# Fitting a minibinder to the CRAL-TRIO domain of SFH5

The binder covers a largely hydrophobic surface on the CRAL-TRIO domain of the phosphatidylinositol transfer protein SFH5 from Ajellomyces capsulatus.

Target sequence: ATYSSSKFQGLGYVANYKDQNQGKVVFTWNIYGSVKDANRTFGDVDEFIKWRVALMEMAVKDLKLSEATSVIDYSGEDPYQMIQVHDYQNVSFLRLNPTIKSATKQTIDVFSTAYPELLKEKFFVNVPALMGWVFTALKVFLSKNTIRKFHPITNGVNLAREFSFADELPKSYGGKADELA

Starting binder, 67 residues: SFEDMSPAEKHRVQLKHVRKVVRVEFKASIRRKRGPGAVSEDELEAMFLEFFAENYDSILNIMDIFQ

The predicted pose of the binder on its target:
Amino acid sequence: ATYSSSKFQGLGYVANYKDQNQGKVVFTWNIYGSVKDANRTFGDVDEFIKWRVALMEMAVKDLKLSEATSVIDYSGEDPYQMIQVHDYQNVSFLRLNPTIKSATKQTIDVFSTAYPELLKEKFFVNVPALMGWVFTALKVFLSKNTIRKFHPITNGVNLAREFSFADELPKSYGGKADELA
Amino acid sequence: SFEDMSPAEKHRVQLKHVRKVVRVEFKASIRRKRGPGAVSEDELEAMFLEFFAENYDSILNIMDIFQ
Repeated sequence: ATYSSSKFQGLGYVANYKDQNQGKVVFTWNIYGSVKDANRTFGDVDEFIKWRVALMEMAVKDLKLSEATSVIDYSGEDPYQMIQVHDYQNVSFLRLNPTIKSATKQTIDVFSTAYPELLKEKFFVNVPALMGWVFTALKVFLSKNTIRKFHPITNGVNLAREFSFADELPKSYGGKADELA
Repeated sequence: SFEDMSPAEKHRVQLKHVRKVVRVEFKASIRRKRGPGAVSEDELEAMFLEFFAENYDSILNIMDIFQ
């Protein structure tokens, strides 16, 4: 497939988990620390966007497959449970590479335009305390709904406790499972 | 009101508030690490100014993520 290029190895994963109350939850994992050469990974913007859209389409397919196999859902609950995890382990915030910044912004723009109703929550893990402080400041300018969707977490091992399926997450994020591969 | 501002004006207002919050949080973090009273307020202010200057680009990048 178009996203199998070695340029993107280790950068993105789609994983499925089961929440006790909400059913299937689909994660897209964005592992920025896996990038060894930002120019190689993000330099051809069209190729990167194509890859990132392909990753998102995998996640959407997993959500739609879950719906296709479900018994008739009498609930008014939205069955779509899309979680984005953005892992910044080994990424310097002092000298954030402009190419990584552009890729992040373009990813947000694509998802906001094409899939606005699918995104439930965004977790920013292994980030400096500064990120949380800036978010605190920006809250006064954001709606409650927006605030509820953003979760900066300084230490990535504290991620799993946010979910009923904590043990299914990789150990590096506080779970008991093997690391993403 | 904020909603009526141009993008450039919104950014300036947001950055001014970010600086204010970062000052408070940074100083609190130093006090927590070193103990209350271990660093004078004059020293805390100098440390903040250096921290903010060193992290200015990071702060702008973080602000962009939440836009």

A helical stretch of the target presents L130, M131, W133, V134, F135, A137, L138 and F141. Nearby lie its loop residues F93, L94 and L96, its strand residues F124 and F150, and another helix bearing K101, T104 and K105. The binder's first helix runs from target F141 toward W133, while its second crosses the loop and reaches the strands.

Every structure and effect described here comes from computational prediction, not measurement. Swaps always name binder residues, and each variant is built on, and compared with, the best design so far.

## 1. V13->F

V13->F: no real change in predicted binding. In the first helix, valine and phenylalanine both rest against target F141, so the larger ring finds no new partner. Binder I65 picks up target T104, but the starting design stays.

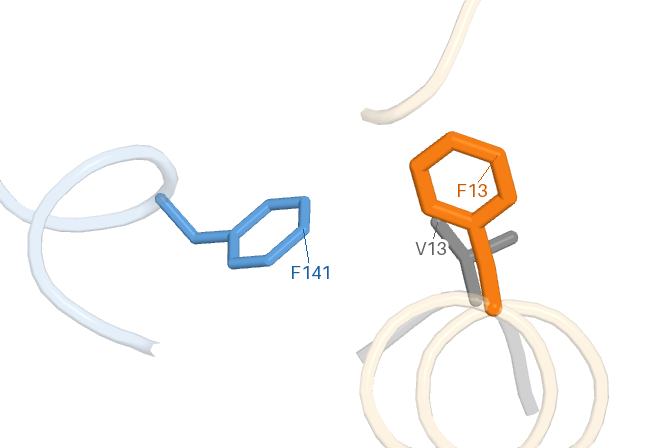
V13->F beside target F141, with the old side chain in gray, the new one in orange and the target in blue. Each close-up shows one of several predicted models, with close polar atoms joined by dashes; the text follows the consensus of the predictions, so the two can differ.

## 2. H17->Q

After H17->Q, the predicted affinity is higher. Histidine in the first helix touches target A137 and F141; glutamine keeps both and reaches V140. Binder V21 also gains target T136, although the second helix loses some contacts. A flexible amide side chain may follow this surface better than a rigid ring. Q17 is carried forward.

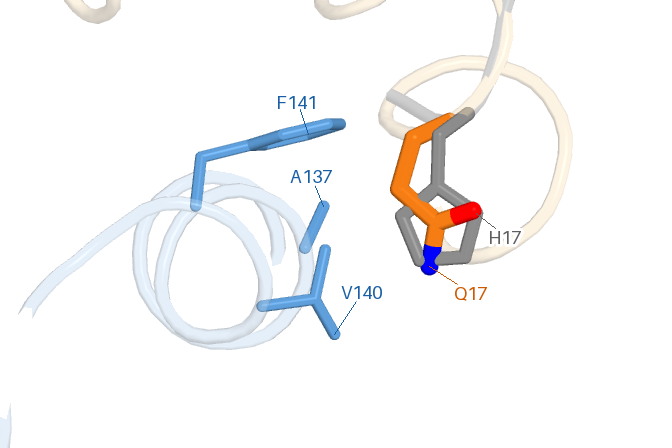
H17->Q with target A137, V140 and F141.

## 3. E25->D + S29->E + N61->F

The E25->D + S29->E + N61->F variant is predicted to bind more tightly than the best design so far. Binder positions 25 and 29 stay against target W133. In the second helix, N61 gives up hydrogen bonds to target K101 and the F93 backbone, and the new ring nestles among target F93, L96, K101 and T104.

Burying a ring against these side chains, including the hydrocarbon stem of lysine, plausibly outweighs the lost bonds, though no swap is tested alone. All three are kept.

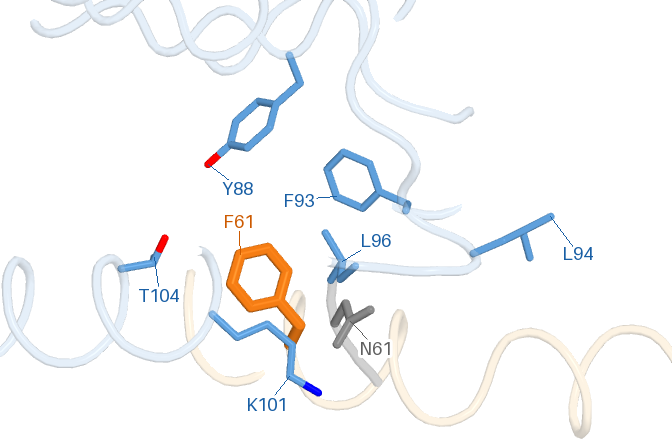
N61->F among target Y88, F93, L94, L96, K101 and T104.

## 4. Q14->W + V21->I + D25->V

For Q14->W + V21->I + D25->V, binding is expected to fall. Tryptophan adds target L142 to glutamine's partners, L138 and F141. Isoleucine loses target T136, and although valine stays on target W133, binder F26 leaves it. Extra bulk may unseat the first helix, but the blame cannot be assigned to one swap. None is kept.

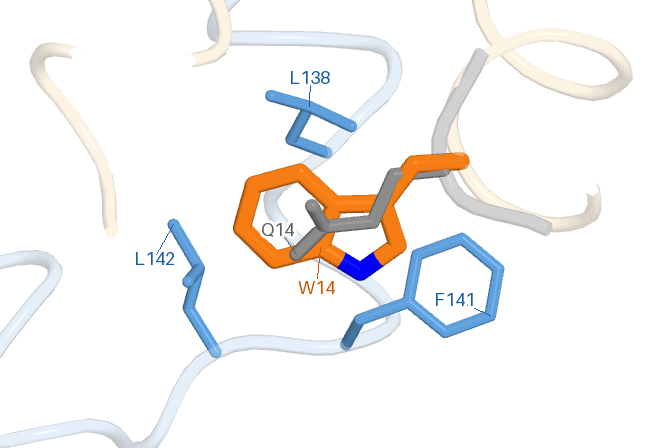
Q14->W with target L138, F141 and L142.

## 5. V13->F + Q17->F + D64->M

What V13->F + Q17->F + D64->M does, basically, is leave predicted binding as it was. Both rings inherit their predecessors' contacts around target F141. Near the binder's end, aspartate only grazes target K105 and I108, whereas methionine lies against T104 and K105. The added hydrophobic surface brings no net gain, and the swaps are dropped.

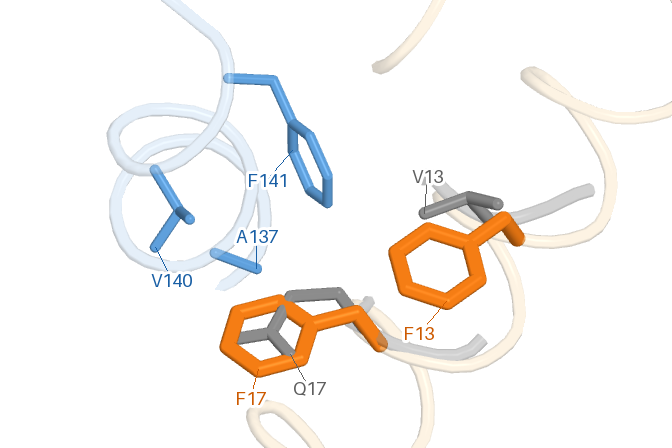
Q17->F and V13->F near target A137, V140 and F141.

## 6. Q14->M + D25->E

With Q14->M + D25->E included, the binder is predicted to track the best design so far closely. Methionine keeps glutamine's contacts with target L138 and F141, and the longer acid still meets target W133. Small gains elsewhere come with binder M63 leaving target L138. Neither swap is adopted.

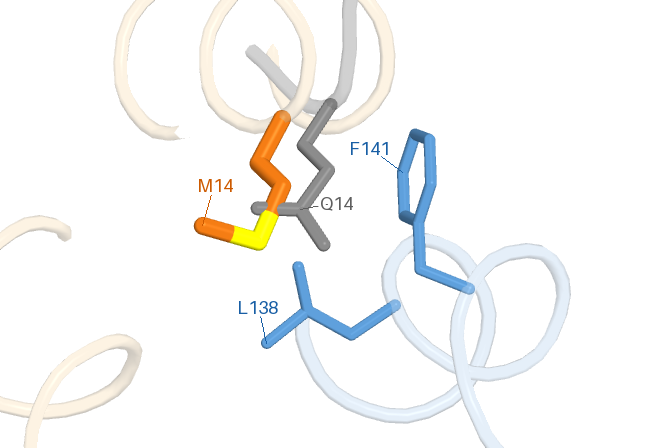
Q14->M with target L138 and F141.

## 7. V13->Y + V21->L + F26->V

V13->Y + V21->L + F26->V: about the same computed binding. Tyrosine stays on target F141 and valine on W133, while leucine keeps target A137 but loses T136. Binder Q17 and F51 also shed contacts, so the contacts alone do not explain the even result. The best design so far stands.

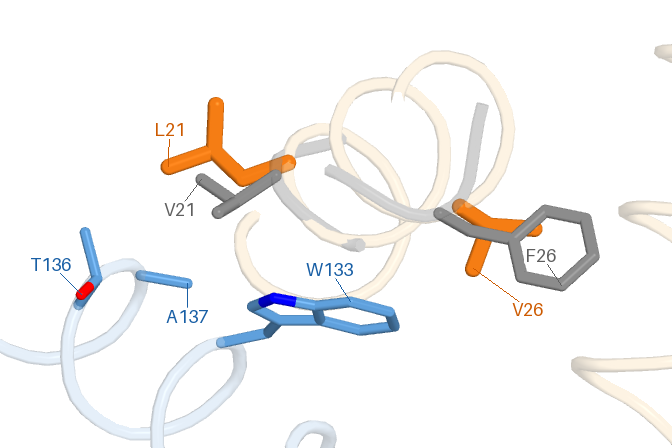
V21->L and F26->V near target W133, T136 and A137.

## 8. F2->E + I65->V

After F2->E + I65->V, the modelled affinity is slightly higher. In the binder's opening loop, glutamate all but gives up phenylalanine's contact with target F141. In the second helix, valine keeps target F124 and adds M131, while binder F66 gains target F124. The smaller side chain may let the helix end settle, though the loop swap could also contribute. Both go forward.

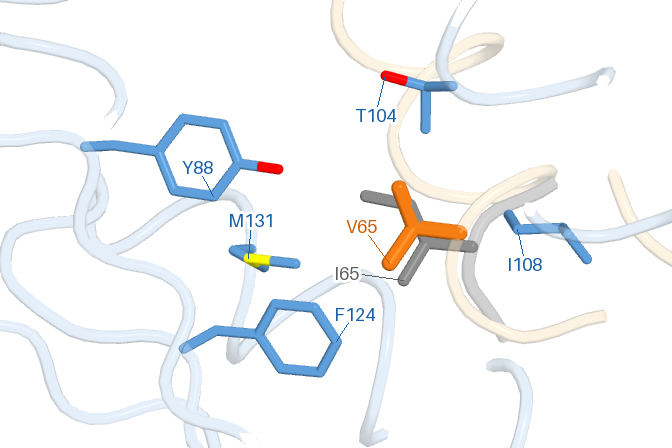
I65->V among target Y88, T104, I108, F124 and M131.

## 9. F51->L

Taken alone, F51->L is predicted to bind about as tightly as the best design so far. Phenylalanine in the second helix covers target L130 and W133; leucine only brushes W133. Hydrogen bonds rearrange nearby, including a new one from binder N55 to target R95, which may compensate. F51 stays.

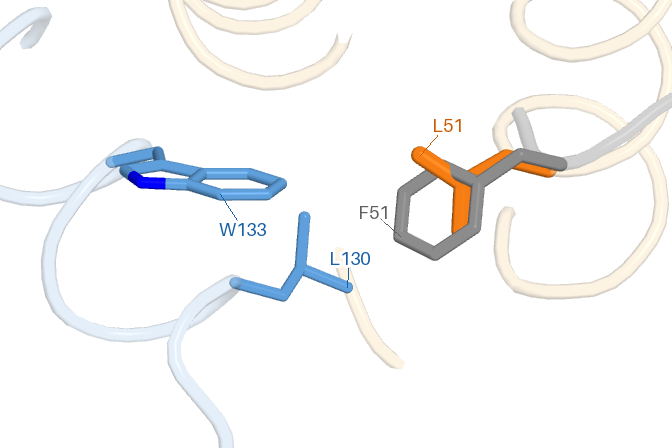
F51->L with target L130 and W133.

## 10. A8->K + Q17->N + V65->I

For A8->K + Q17->N + V65->I, binding is expected to hold. Binder position 8 makes no lasting target contact either way. The shorter asparagine trades packing against target A137 and V140 for a hydrogen bond to the A137 backbone. Isoleucine loses target M131, and binder F66 loses target F124. These changes may offset one another, and none is retained.

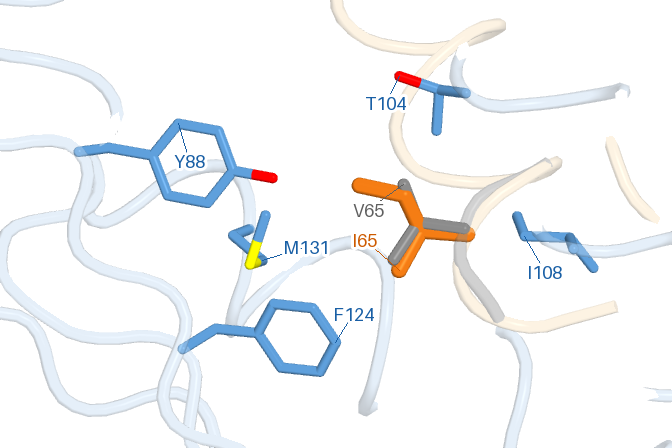
V65->I among target Y88, T104, I108, F124 and M131.

## 11. Q17->Y + M63->Y

In essence, Q17->Y + M63->Y leaves computed binding where it was. Y17 meets target A137, V140 and F141 as glutamine does, and Y63 takes methionine's place on target L138. Binder V13 and Q14 lose contacts on that same patch, suggesting that the rings merely redistribute packing. The variant is set aside.

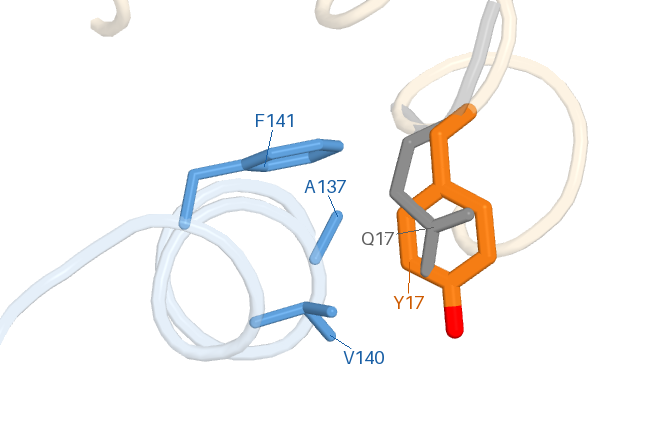
Q17->Y with target A137, V140 and F141.

## 12. D25->F + N55->W + V65->S

Carrying D25->F + N55->W + V65->S, the binder is expected to stay roughly level with the best design so far. F25 adds target T136 to W133, and W55 adds target F93 to L94 and L130. The small, polar serine keeps target F124 but loses M131. Gains and losses may cancel, and nothing goes forward.

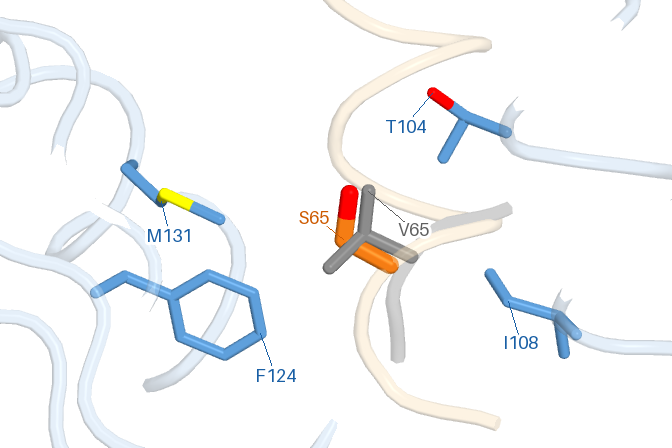
V65->S among target T104, I108, F124 and M131.

## 13. D25->Y + F66->W

D25->Y + F66->W: a far worse binder in the prediction. At the end of the second helix, F66 sits among target F124, M131, F135, L138 and F150. Tryptophan keeps these, adding target V134 and a hydrogen bond to the M131 backbone, yet binder N55, I59 and I62 lose target L94, V134 and F93, respectively.

The larger ring may lever the helix away. Y25 touches target W133 and T136, just as the tolerated F25 does, so suspicion falls on tryptophan, without proof. Both swaps are discarded.

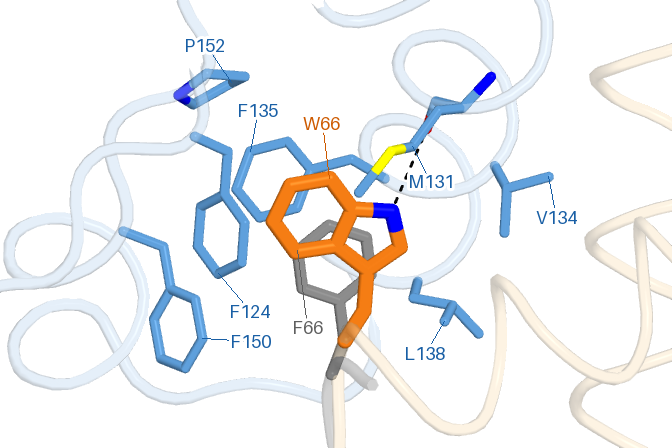
F66->W among target F124, M131, V134, F135, L138 and F150.

## 14. E2->Y + F26->W + F51->W

After E2->Y + F26->W + F51->W, the predicted affinity is about the same. Tyrosine restores the binder loop's contact with target F141. Both tryptophans keep the phenylalanines' partners, target W133 and, for W51, L130. Larger rings seem to offer little here, and the swaps are left behind.

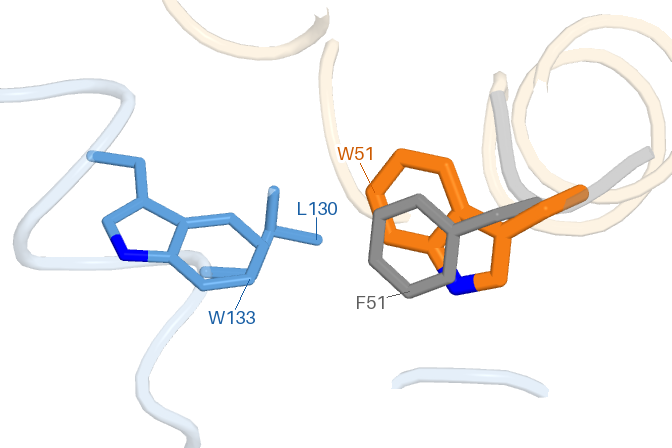
F51->W with target L130 and W133.

## 15. F26->Y + V65->I

The F26->Y + V65->I variant is predicted to bind less tightly than the best design so far. Tyrosine still meets target W133, and isoleucine target F124 and M131, but binder N55 loses target L94 and binder F66 loses target F124. Isoleucine may crowd its neighbour, though variant 10 tolerates it in different company; the new hydroxyl could also carry a cost. Neither swap is kept.

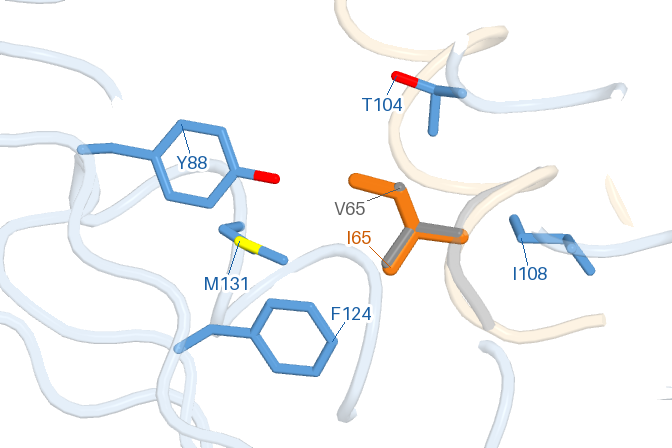
V65->I with target Y88, T104, I108, F124 and M131.

## What this target wants from a binder

The best design overall is variant 8, which carries F2->E + H17->Q + E25->D + S29->E + N61->F + I65->V and is predicted to bind far better than the start, with a confidently modelled interface.

Final sequence: SEEDMSPAEKHRVQLKQVRKVVRVDFKAEIRRKRGPGAVSEDELEAMFLEFFAENYDSILFIMDVFQ

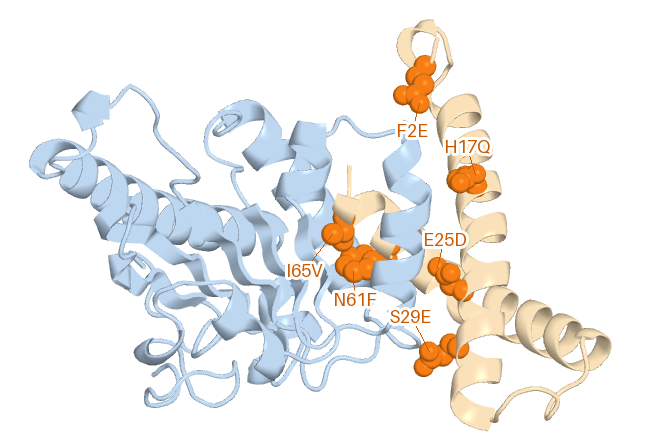
The final complex, with the target in pale blue, the binder in pale orange and side chains that differ from the start as orange spheres.

The predictions favor a snug hydrophobic face on the binder's second helix: phenylalanine at 66 in the pocket around target F135 and F150, phenylalanine at 61 beside target F93 and L96, and, more tentatively, valine at 65. The aliphatic binder residues V18, V22, I59 and I62 cover the target's central helix, though no variant tests them.

On the first helix, the predictions favor glutamine over histidine at 17, against target A137, V140 and F141, with no evident advantage for phenylalanine or tyrosine. Around target W133, they accommodate acids at binder positions 25 and 29 and hydrophobic side chains of several sizes at 26 and 51.

They argue against adding bulk for its own sake. The combinations to avoid are D25->Y + F66->W above all, then Q14->W + V21->I + D25->V and F26->Y + V65->I. On this surface, the predictions appear to favor side chains that fit while leaving their neighbours seated.